Q: What chemical problem does this site pose?

A: The target is SoxY, the thiosulfate oxidation carrier protein from Betaproteobacteria. Its site mixes an exposed strand edge, whose backbone wants hydrogen-bonding partners, with greasy patches and scattered charges of both signs. A binder has to satisfy all three at once. Everything said here about structure or binding is a model's prediction; nothing has been measured.

Target sequence: MPRRSFLQLMLGVGASLLWVPVNALAALWNKAAFEATTAPGAVKGLNVTEEIPSKEIELVAPDFAENGAVVQVEVRSRIANTEAIAILADKNPTPLIANFMFSNGAEPAVITRIKMAETSNVRVIVKAGGKYFTAEKLVEVSLSGC

Starting binder sequence: QEYTDIEIDVPLGQPGSKRFEFKKEKGKKYRVTIKILTPEGKIIIIIIEFKGDNFTEDFEEIEEENQ

Computed backbone of the complex, before any changes:
């Protein structure tokens, strides 16, 4: 039985048509961010200079996950002109889990299932208007799982 | 600094939730580009970068209740 990861994206029709980089420039893999072994290192690798706590980021995650290999996380940004959402689990061996980039009116909302190595904050960083906003939630994970 | 590129074209996208499935391999880096043609004729682009190791290996259930 083949096994695959799923990403569920909220699809919206926005009115903003600023850029259409149809032929995405060959963006280099952000090694500094994705290979960082600490949450602060990953944040620095994303070139985040200042994190602004914001309640306009809806972060939904369980308080307790009995299976750390399958933790459902829902993120919606209500911040105007949201360009990207990054999801981190602070205590994972490589805390940066994924970076989602939105253009041409894509609704900045995602539902995904992540692996958490141990109890830690799930952290979200939203890039909007040249600024970086953050939200986080502590998720307890059963120590018998991984 | 290489990654696996996956392109997904959705020729007639509707507002709402859309589930995407892809095969991932351990240790691989991915960039998924999703292009959605809306009924109004606009192209929505979403780019996702991730390591396969940070996602569950199990097949996710389809979510149908997002409106």

Q: How does the starting binder meet that problem?

A: In the modelled complex, its fourth strand (Ile43 to Phe50) pairs with the target strand running from Asn99 to Ser103. Binder Tyr3, Lys29 and Lys51 lie against target Trp29, and the loop around binder Asn54 reaches target Leu96, Ile97 and Lys115. This is the first parent sequence; each candidate below is compared with the parent of its moment.

## Candidate 1: p.Arg19Tyr + p.Ile45Thr

Q: So if I introduce p.Arg19Tyr + p.Ile45Thr, does binding go down?

A: No, it is predicted to hold about steady, and the parent sequence stays. On strand 2, Arg19 lies against target Phe6; Tyr19 instead touches Gln8 and Met10 and hydrogen-bonds to Gln8. On strand 4, Thr45 keeps the backbone hydrogen bonds to target Ser103. A salt bridge from binder Asp58 to target Arg3 disappears, so gains and losses may roughly cancel.

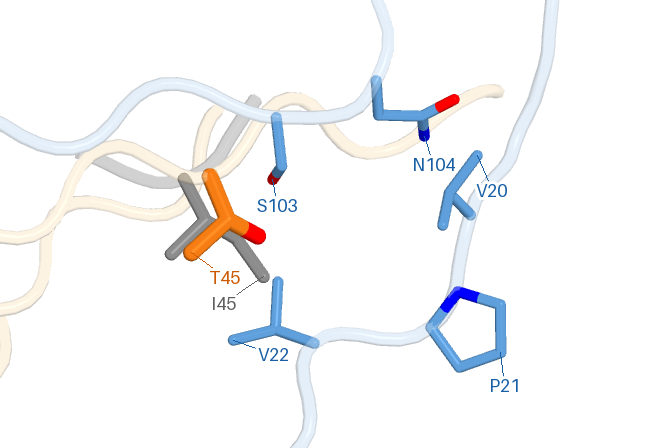
Close-up of p.Ile45Thr, with the old side chain gray, the new one orange and target residues including Ser103 and Asn104 blue. Throughout, dashed lines are the polar contacts of just the one model drawn; the text goes by what most predictions agree on, which may be fewer bonds.

## Candidate 2: p.Arg31Tyr + p.Ile47Phe

Q: How would you describe the impact of p.Arg31Tyr + p.Ile47Phe on binding?

A: Negative, most likely; the parent sequence is kept. In the parent, Arg31 on strand 3 only grazes target Ala27, while Ile47 on strand 4 pairs backbone to backbone with target Met101 and covers its side chain. The model cannot place this variant reliably, so its new contacts can't be read. Phenylalanine is bulkier than isoleucine and may fit poorly against Met101, but the two mutations are not separated.

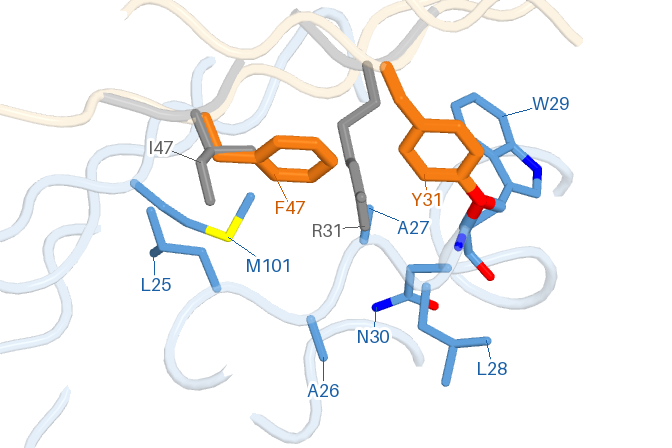
Close-up of p.Ile47Phe and p.Arg31Tyr near target Ala27, Trp29 and Met101.

## Candidate 3: p.Ser17Tyr + p.Thr56Ser

Q: Is binding to the target diminished in the p.Ser17Tyr + p.Thr56Ser variant?

A: No; it is predicted to be enhanced, and this variant becomes the parent sequence. At the start of strand 2, Ser17 hydrogen-bonds to target Gln8. Tyr17 gives that up but spreads over Gln8, Leu9, Met10, Ala109 and Ile111. In the loop, Ser56 keeps the hydrogen bond to the backbone of target Ala69 and adds a backbone pairing with Arg113. The larger aromatic surface of Tyr17 probably suits its nonpolar neighbors, though the share of each mutation is unknown.

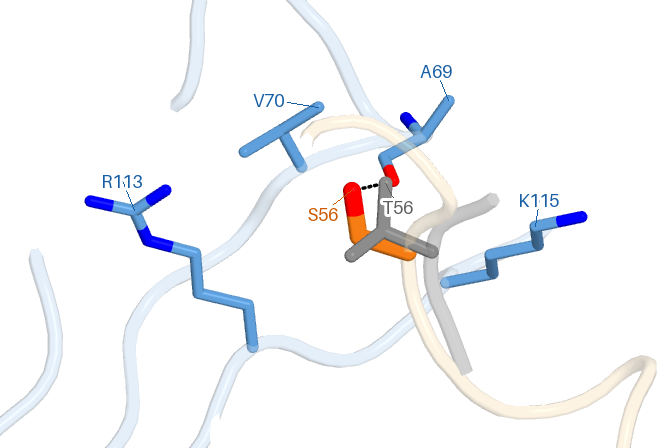
Close-up of p.Thr56Ser beside target Ala69, Val70, Arg113 and Lys115.

## Candidate 4: p.Lys24Asn + p.Phe50Arg

Q: In a hypothetical where the parent sequence acquires p.Lys24Asn + p.Phe50Arg, which direction would binding move?

A: Sharply downward, most likely, so the parent sequence stands. Loop residue Lys24 sits near target Lys115, a like charge that asparagine would remove. Phe50, at the end of strand 4, rests on target Ala98. No dependable pose comes back for the variant. A plausible reason for the fall is that arginine puts a charge where a nonpolar ring met a nonpolar residue.

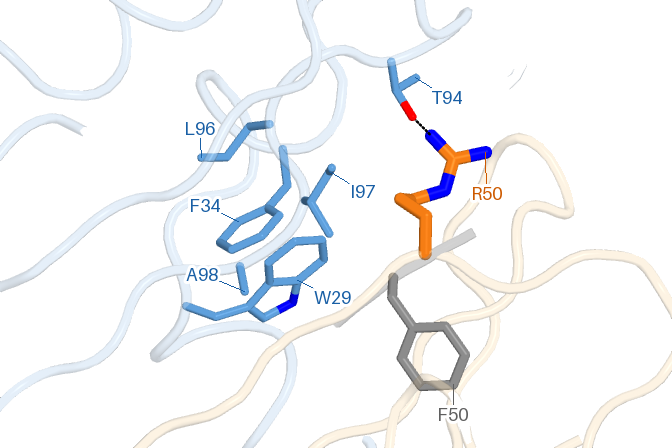
Close-up of p.Phe50Arg near target Trp29, Phe34, Ile97 and Ala98.

## Candidate 5: p.Phe22Pro + p.Asn54Glu

Q: Tell me whether p.Phe22Pro + p.Asn54Glu affects how the binder binds the target.

A: It seems to: binding is predicted to weaken greatly, and the mutations are not carried forward. Phe22 on strand 2 covers target Leu7. Asn54, in the loop after strand 4, hydrogen-bonds to the backbone of target Leu96, touches Ile97 and pairs with Lys115 through its backbone. The variant's placement is too uncertain to interpret. Proline has no backbone N-H to offer and tends to disrupt strands, which may contribute.

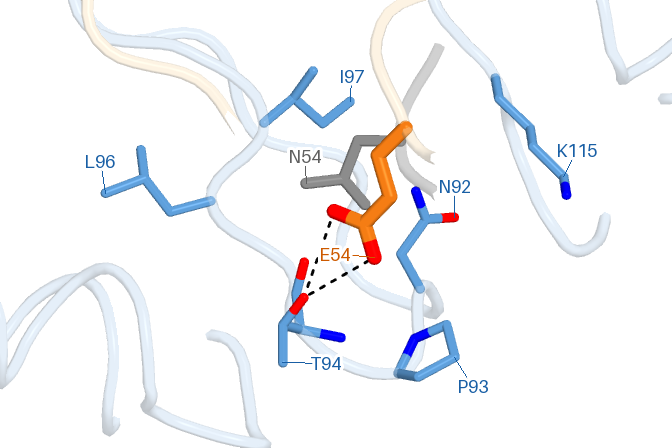
Close-up of p.Asn54Glu near target Asn92, Leu96, Ile97 and Lys115.

## Candidate 6: p.Tyr3Glu + p.Arg31Lys

Q: So if I introduce p.Tyr3Glu + p.Arg31Lys, does binding go down?

A: Yes, the model expects a large drop; the parent sequence remains. Tyr3, in the loop at the binder's start, lies on target Trp29, while Arg31 hydrogen-bonds to the backbone of target Ala27. What replaces these contacts is unclear, because the modelled pose is unreliable. Swapping an aromatic ring for a charged glutamate beside a tryptophan is a likely handicap, but lysine at 31 may also matter.

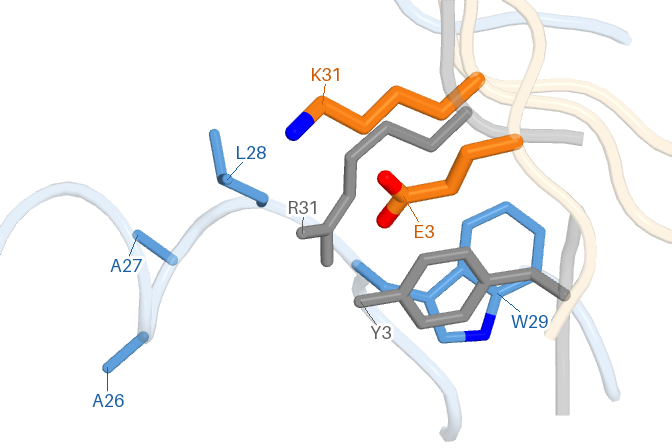
Close-up of p.Arg31Lys and p.Tyr3Glu near target Ala27, Leu28 and Trp29.

## Candidate 7: p.Ile44Val + p.Ile48Val

Q: How would you describe the impact of p.Ile44Val + p.Ile48Val on binding?

A: Negligible, most likely, and the parent sequence is unchanged. Both residues are on strand 4. Val44 still touches target Ala106 and adds Gly105; Val48 keeps target Phe100 but loses Leu7. Valine is only slightly smaller than isoleucine and just as nonpolar, which fits the flat result.

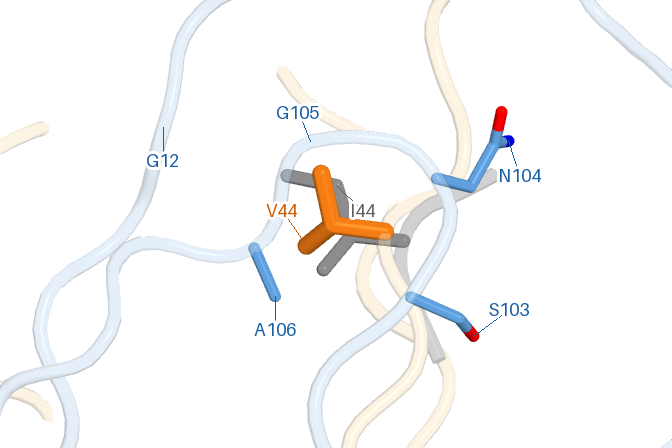
Close-up of p.Ile44Val near target Ser103, Asn104, Gly105 and Ala106.

## Candidate 8: p.Ile8Val + p.Glu61Val

Q: Is binding to the target diminished in the p.Ile8Val + p.Glu61Val variant?

A: No; it is predicted to be enhanced, and both mutations enter the parent sequence. Residue 8, on strand 1, has no steady target contact before or after. On strand 5, Glu61 has none either, whereas Val61 lightly touches target Ala109 and Val110. The binder also shifts: Tyr17 gains Val110 and the backbone of Asp58 bonds to Thr112, while Arg31 loses its hydrogen bond to Ala27. Removing a charge beside nonpolar residues may help, but the shift blurs the cause.

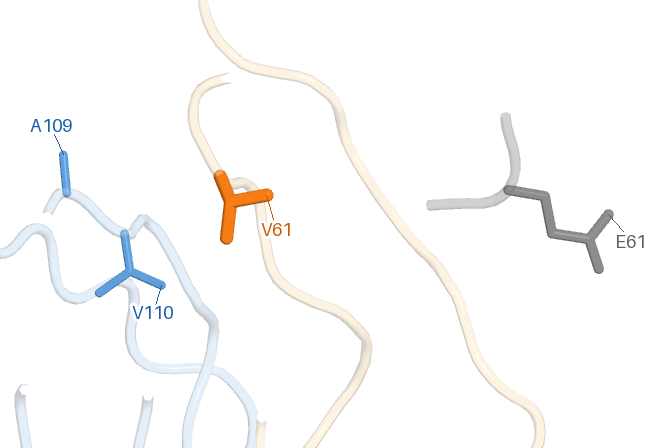
Close-up of p.Glu61Val beside target Ala109 and Val110, with the old binder laid onto the new pose.

## Candidate 9: p.Arg31Ala + p.Ile45Lys

Q: In a hypothetical where the parent sequence acquires p.Arg31Ala + p.Ile45Lys, which direction would binding move?

A: Downward, most likely, so the parent sequence stays as it is. Ala31 loses the faint touch that Arg31 has on target Ala27. Lys45 keeps the backbone pairing with target Ser103. The pose moves again, and Tyr17 comes away from target Ala109 and Val110 while Glu49 gains Trp29. The lost nonpolar contacts of Tyr17 may be part of the cost.

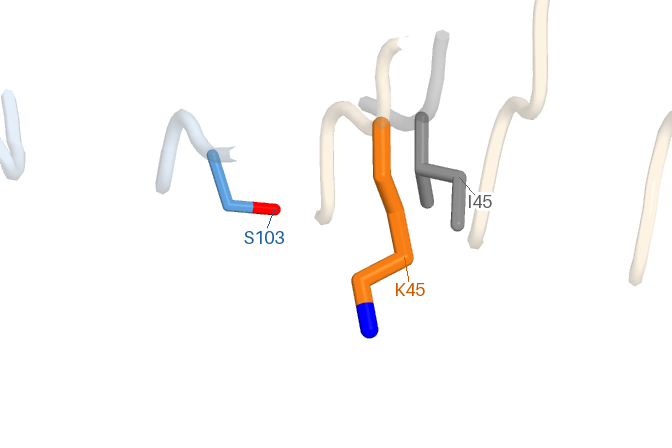
Close-up of p.Ile45Lys beside target Ser103.

## Candidate 10: p.Phe50Lys + p.Asp53Glu

Q: Tell me whether p.Phe50Lys + p.Asp53Glu affects how the binder binds the target.

A: It seems to: binding is predicted to weaken severely, and the parent sequence is retained. Phe50 again starts out against target Ala98, and loop residue Asp53 only brushes Lys115. The new arrangement can't be trusted in detail. Asp53Glu preserves the charge, so the loss of a nonpolar ring at 50 is the likelier trouble, though this is not isolated.

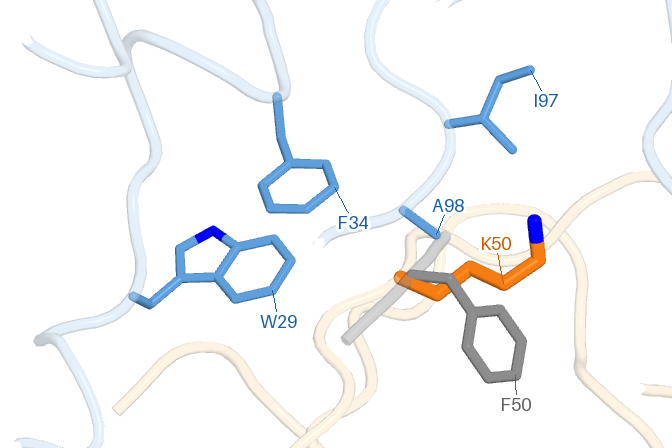
Close-up of p.Phe50Lys near target Trp29, Phe34, Ile97 and Ala98.

## Candidate 11: p.Glu63Leu + p.Glu65Leu

Q: So if I introduce p.Glu63Leu + p.Glu65Leu, does binding go down?

A: No, it is predicted to go up by a large margin, and this variant becomes the parent sequence. On strand 5, Glu63 has no steady target contact; Leu63 covers target Val110, a match of nonpolar with nonpolar that probably helps. Glu65, just beyond, faintly touches Gly105 and Glu107, and Leu65 makes no steady contact. As the pose shifts, binder Glu2 forms a salt bridge with target Lys31 and Glu49 reaches Trp29, while Tyr17 loses Ala109, Val110 and Ile111.

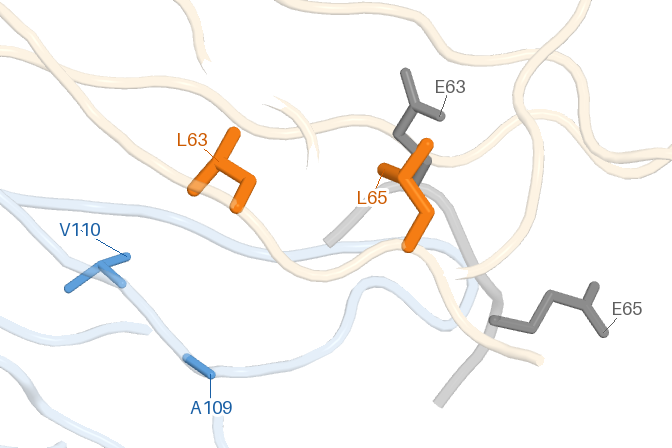
Close-up of p.Glu63Leu and p.Glu65Leu near target Ala109 and Val110, with the old binder laid onto the new pose.

## Candidate 12: p.Asn54Met + p.Glu60Tyr

Q: How would you describe the impact of p.Asn54Met + p.Glu60Tyr on binding?

A: Negative, most likely; the parent sequence is kept. Asn54 now hydrogen-bonds to target Asn92 and to the backbone of Thr94 and Leu96. Met54 loses all of these, keeping only Ile97 and the backbone pairing with Lys115. On strand 5, Tyr60 still touches target Arg113 but no longer forms Glu60's salt bridge. Methionine and tyrosine can't replace those polar and charged partnerships, a likely reason for the loss.

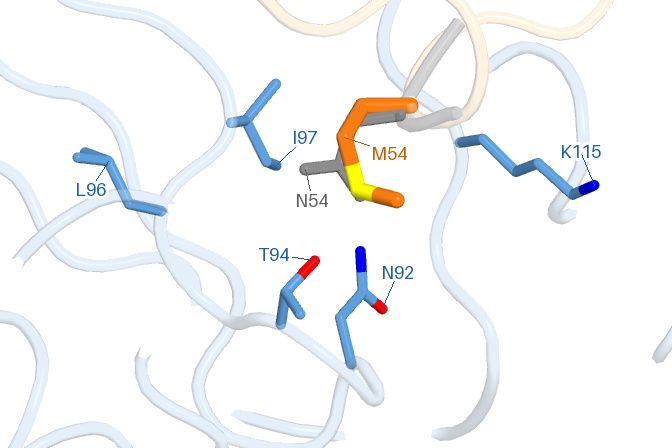
Close-up of p.Asn54Met near target Asn92, Thr94, Leu96, Ile97 and Lys115.

## Candidate 13: p.Glu49Tyr + p.Leu63Val

Q: Is binding to the target diminished in the p.Glu49Tyr + p.Leu63Val variant?

A: No, it is predicted to be essentially undiminished, but the parent sequence isn't replaced. On strand 4, Tyr49 keeps target Trp29, Phe34 and Met101, adds Leu28, and hydrogen-bonds to the backbone of Ala26. Val63 has only a light hold on Ala109 and Val110. Salt bridges from binder Glu2 to target Lys31 and from Lys29 to Glu35 are lost, which may offset the gains.

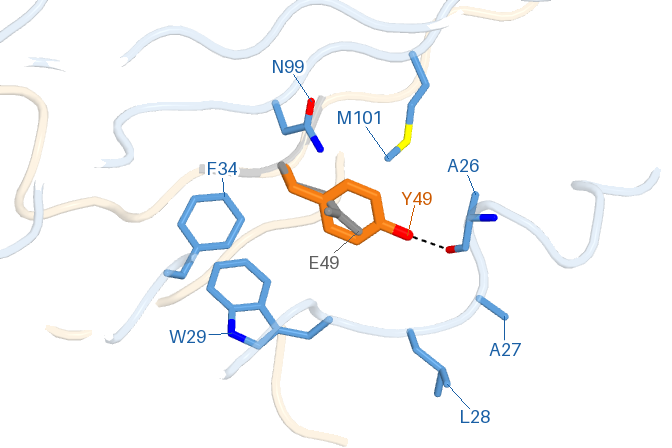
Close-up of p.Glu49Tyr near target Ala26, Leu28, Trp29, Phe34 and Met101.

## Candidate 14: p.Lys29Phe + p.Asn66Thr

Q: In a hypothetical where the parent sequence acquires p.Lys29Phe + p.Asn66Thr, which direction would binding move?

A: Probably nowhere; it stays roughly flat, and the parent sequence continues. On strand 3, Lys29 lies on target Trp29 and forms a salt bridge with Glu35. Phe29 gives up the charge pairing but keeps Trp29 and adds Phe34, so aromatic contact may compensate. Thr66, near the binder's end, still touches target Glu107.

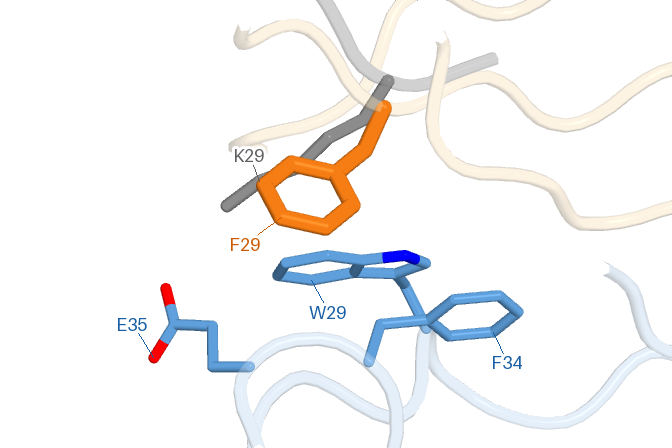
Close-up of p.Lys29Phe near target Trp29, Phe34 and Glu35.

## Candidate 15: p.Arg31Glu + p.Phe55Tyr

Q: Tell me whether p.Arg31Glu + p.Phe55Tyr affects how the binder binds the target.

A: It seems to: binding is predicted to weaken, and the parent sequence stays. Arg31 has regained its hydrogen bond to the backbone of target Ala27; Glu31 loses it and only skims Ala27, Leu28 and Trp29. In the loop, Phe55 covers target Ile97, Arg113 and Ile114, but Tyr55 merely grazes Lys115. Losing nonpolar contact there probably hurts, alongside the change at 31.

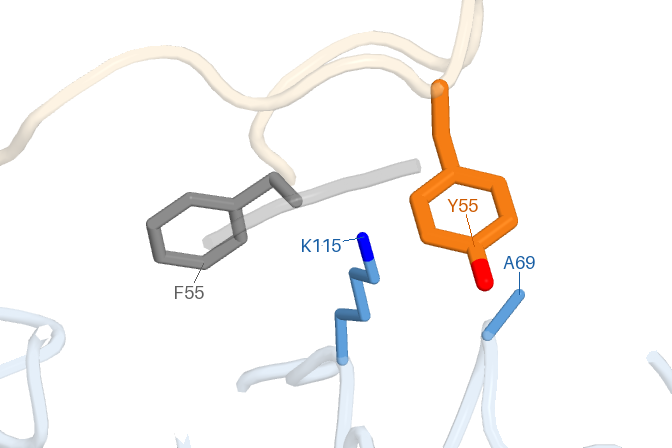
Close-up of p.Phe55Tyr near target Ala69 and Lys115, with the old binder laid onto the new pose.

## Candidate 16: p.Thr33Val + p.Glu57Val

Q: So if I introduce p.Thr33Val + p.Glu57Val, does binding go down?

A: Yes, it is predicted to drop, and the parent sequence is retained. Thr33 on strand 3 scarcely meets target Val22, and loop residue Glu57 lies against Val70; neither valine holds a steady contact. Elsewhere, the salt bridge between binder Glu2 and target Lys31 goes, as do Glu49's contact with Trp29 and Lys51's with Phe34. The contacts show what is lost, not which mutation causes it.

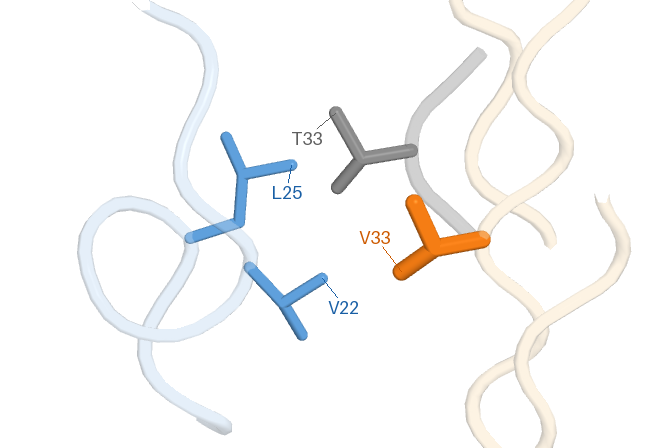
Close-up of p.Thr33Val near target Val22 and Leu25.

## Candidate 17: p.Glu2Val + p.Ile43Ser

Q: How would you describe the impact of p.Glu2Val + p.Ile43Ser on binding?

A: Negligible, most likely; the parent sequence remains. Val2, in the opening loop, can't form Glu2's salt bridge with target Lys31. Ser43, at the start of strand 4, loses target Val20 but keeps its backbone hydrogen bond to Asn104. Tyr17 gains a hydrogen bond to target Arg76, which may partly make up for the losses.

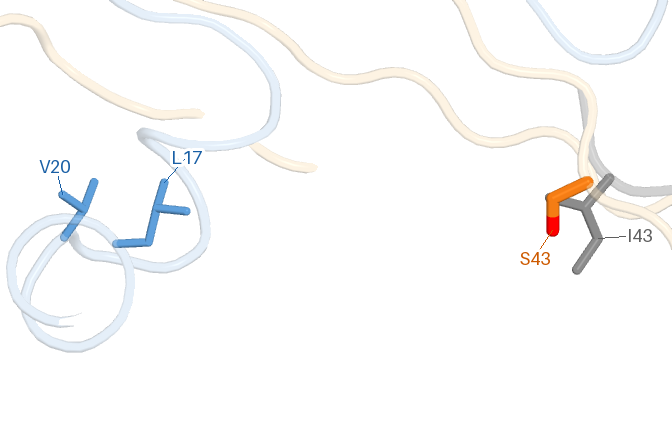
Close-up of p.Ile43Ser near target Leu17 and Val20.

## Candidate 18: p.Arg31Met + p.Ile48Tyr

Q: Is binding to the target diminished in the p.Arg31Met + p.Ile48Tyr variant?

A: Yes, greatly diminished, according to the model, so the parent sequence stands. Met31 trades the hydrogen bond and contact at target Ala27 for Leu28 and Trp29. Tyr48 still meets Phe100. Asn54 loses its hydrogen bonds to Asn92 and Thr94, and Glu2 loses Lys31. Tyrosine's extra bulk on strand 4 may be costly, but the contacts don't fully explain so large a fall.

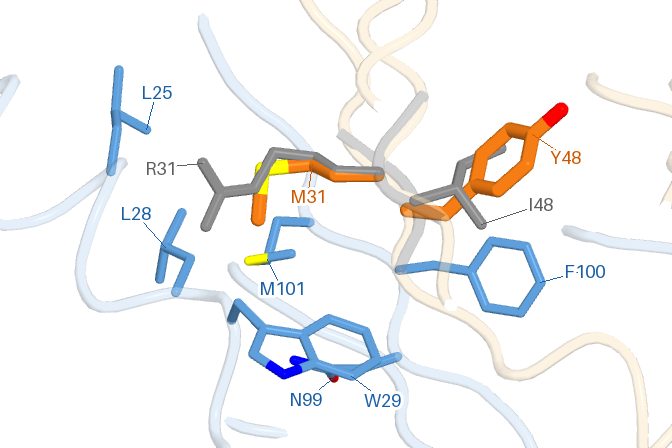
Close-up of p.Arg31Met and p.Ile48Tyr near target Leu28, Trp29, Phe100 and Met101, with the old binder laid onto the new pose.

## The overall best

Q: Which sequence is best at the end?

A: It is the parent established by candidate 11, carrying p.Ser17Tyr + p.Thr56Ser + p.Ile8Val + p.Glu61Val + p.Glu63Leu + p.Glu65Leu. Its predicted binding is far better than that of the starting design.

Final binder sequence: QEYTDIEVDVPLGQPGYKRFEFKKEKGKKYRVTIKILTPEGKIIIIIIEFKGDNFSEDFEVILELNQ

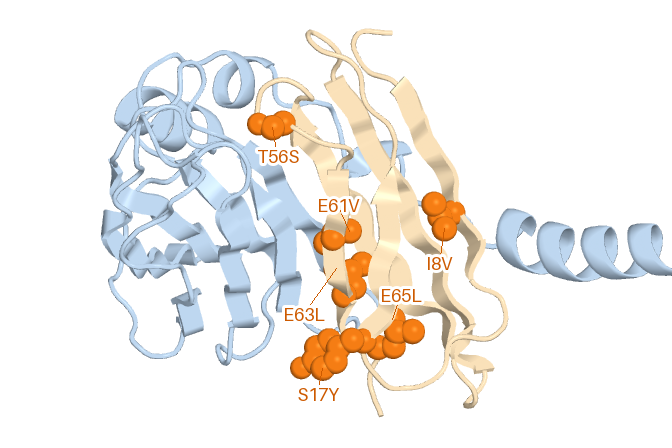
The whole final complex, with the target pale blue, the binder pale orange and the side chains that differ from the start shown as orange spheres.

## What this target wants from a binder

Q: Which positions carry the interface, and what does each need?

A: The predictions favor a nonpolar fourth strand paired with target Asn99 to Ser103. Valine is tolerated at 44 and 48, while variants with Phe47, Lys45 or Tyr48 fare worse, always with a second mutation present. Position 50 appears to need a nonpolar ring against Ala98: both variants with a positive charge there fall far behind. Asn54 seems valuable for its hydrogen bonds, and Phe55 for its nonpolar reach to Ile97 and Ile114.

Q: What about the edges of the site?

A: Near target Trp29, an aromatic residue at 3 looks sensible, and either lysine or phenylalanine seems acceptable at 29. Arg31 is best left alone: tyrosine, lysine, alanine, glutamate and methionine all appear in weaker variants, though never by themselves. Near target Ala109 and Val110, nonpolar residues at 61 and 63 are favored over glutamate. Tyr17 arrives with a gain, but its contacts there later fade, so its lasting role is uncertain.

Q: What should a designer avoid?

A: The predictions advise against charge at position 50, extra bulk in the middle of strand 4, and trading away Asn54's polar partners or Glu60's salt bridge with target Arg113. Because every candidate pairs two mutations, these remain leads to test one at a time.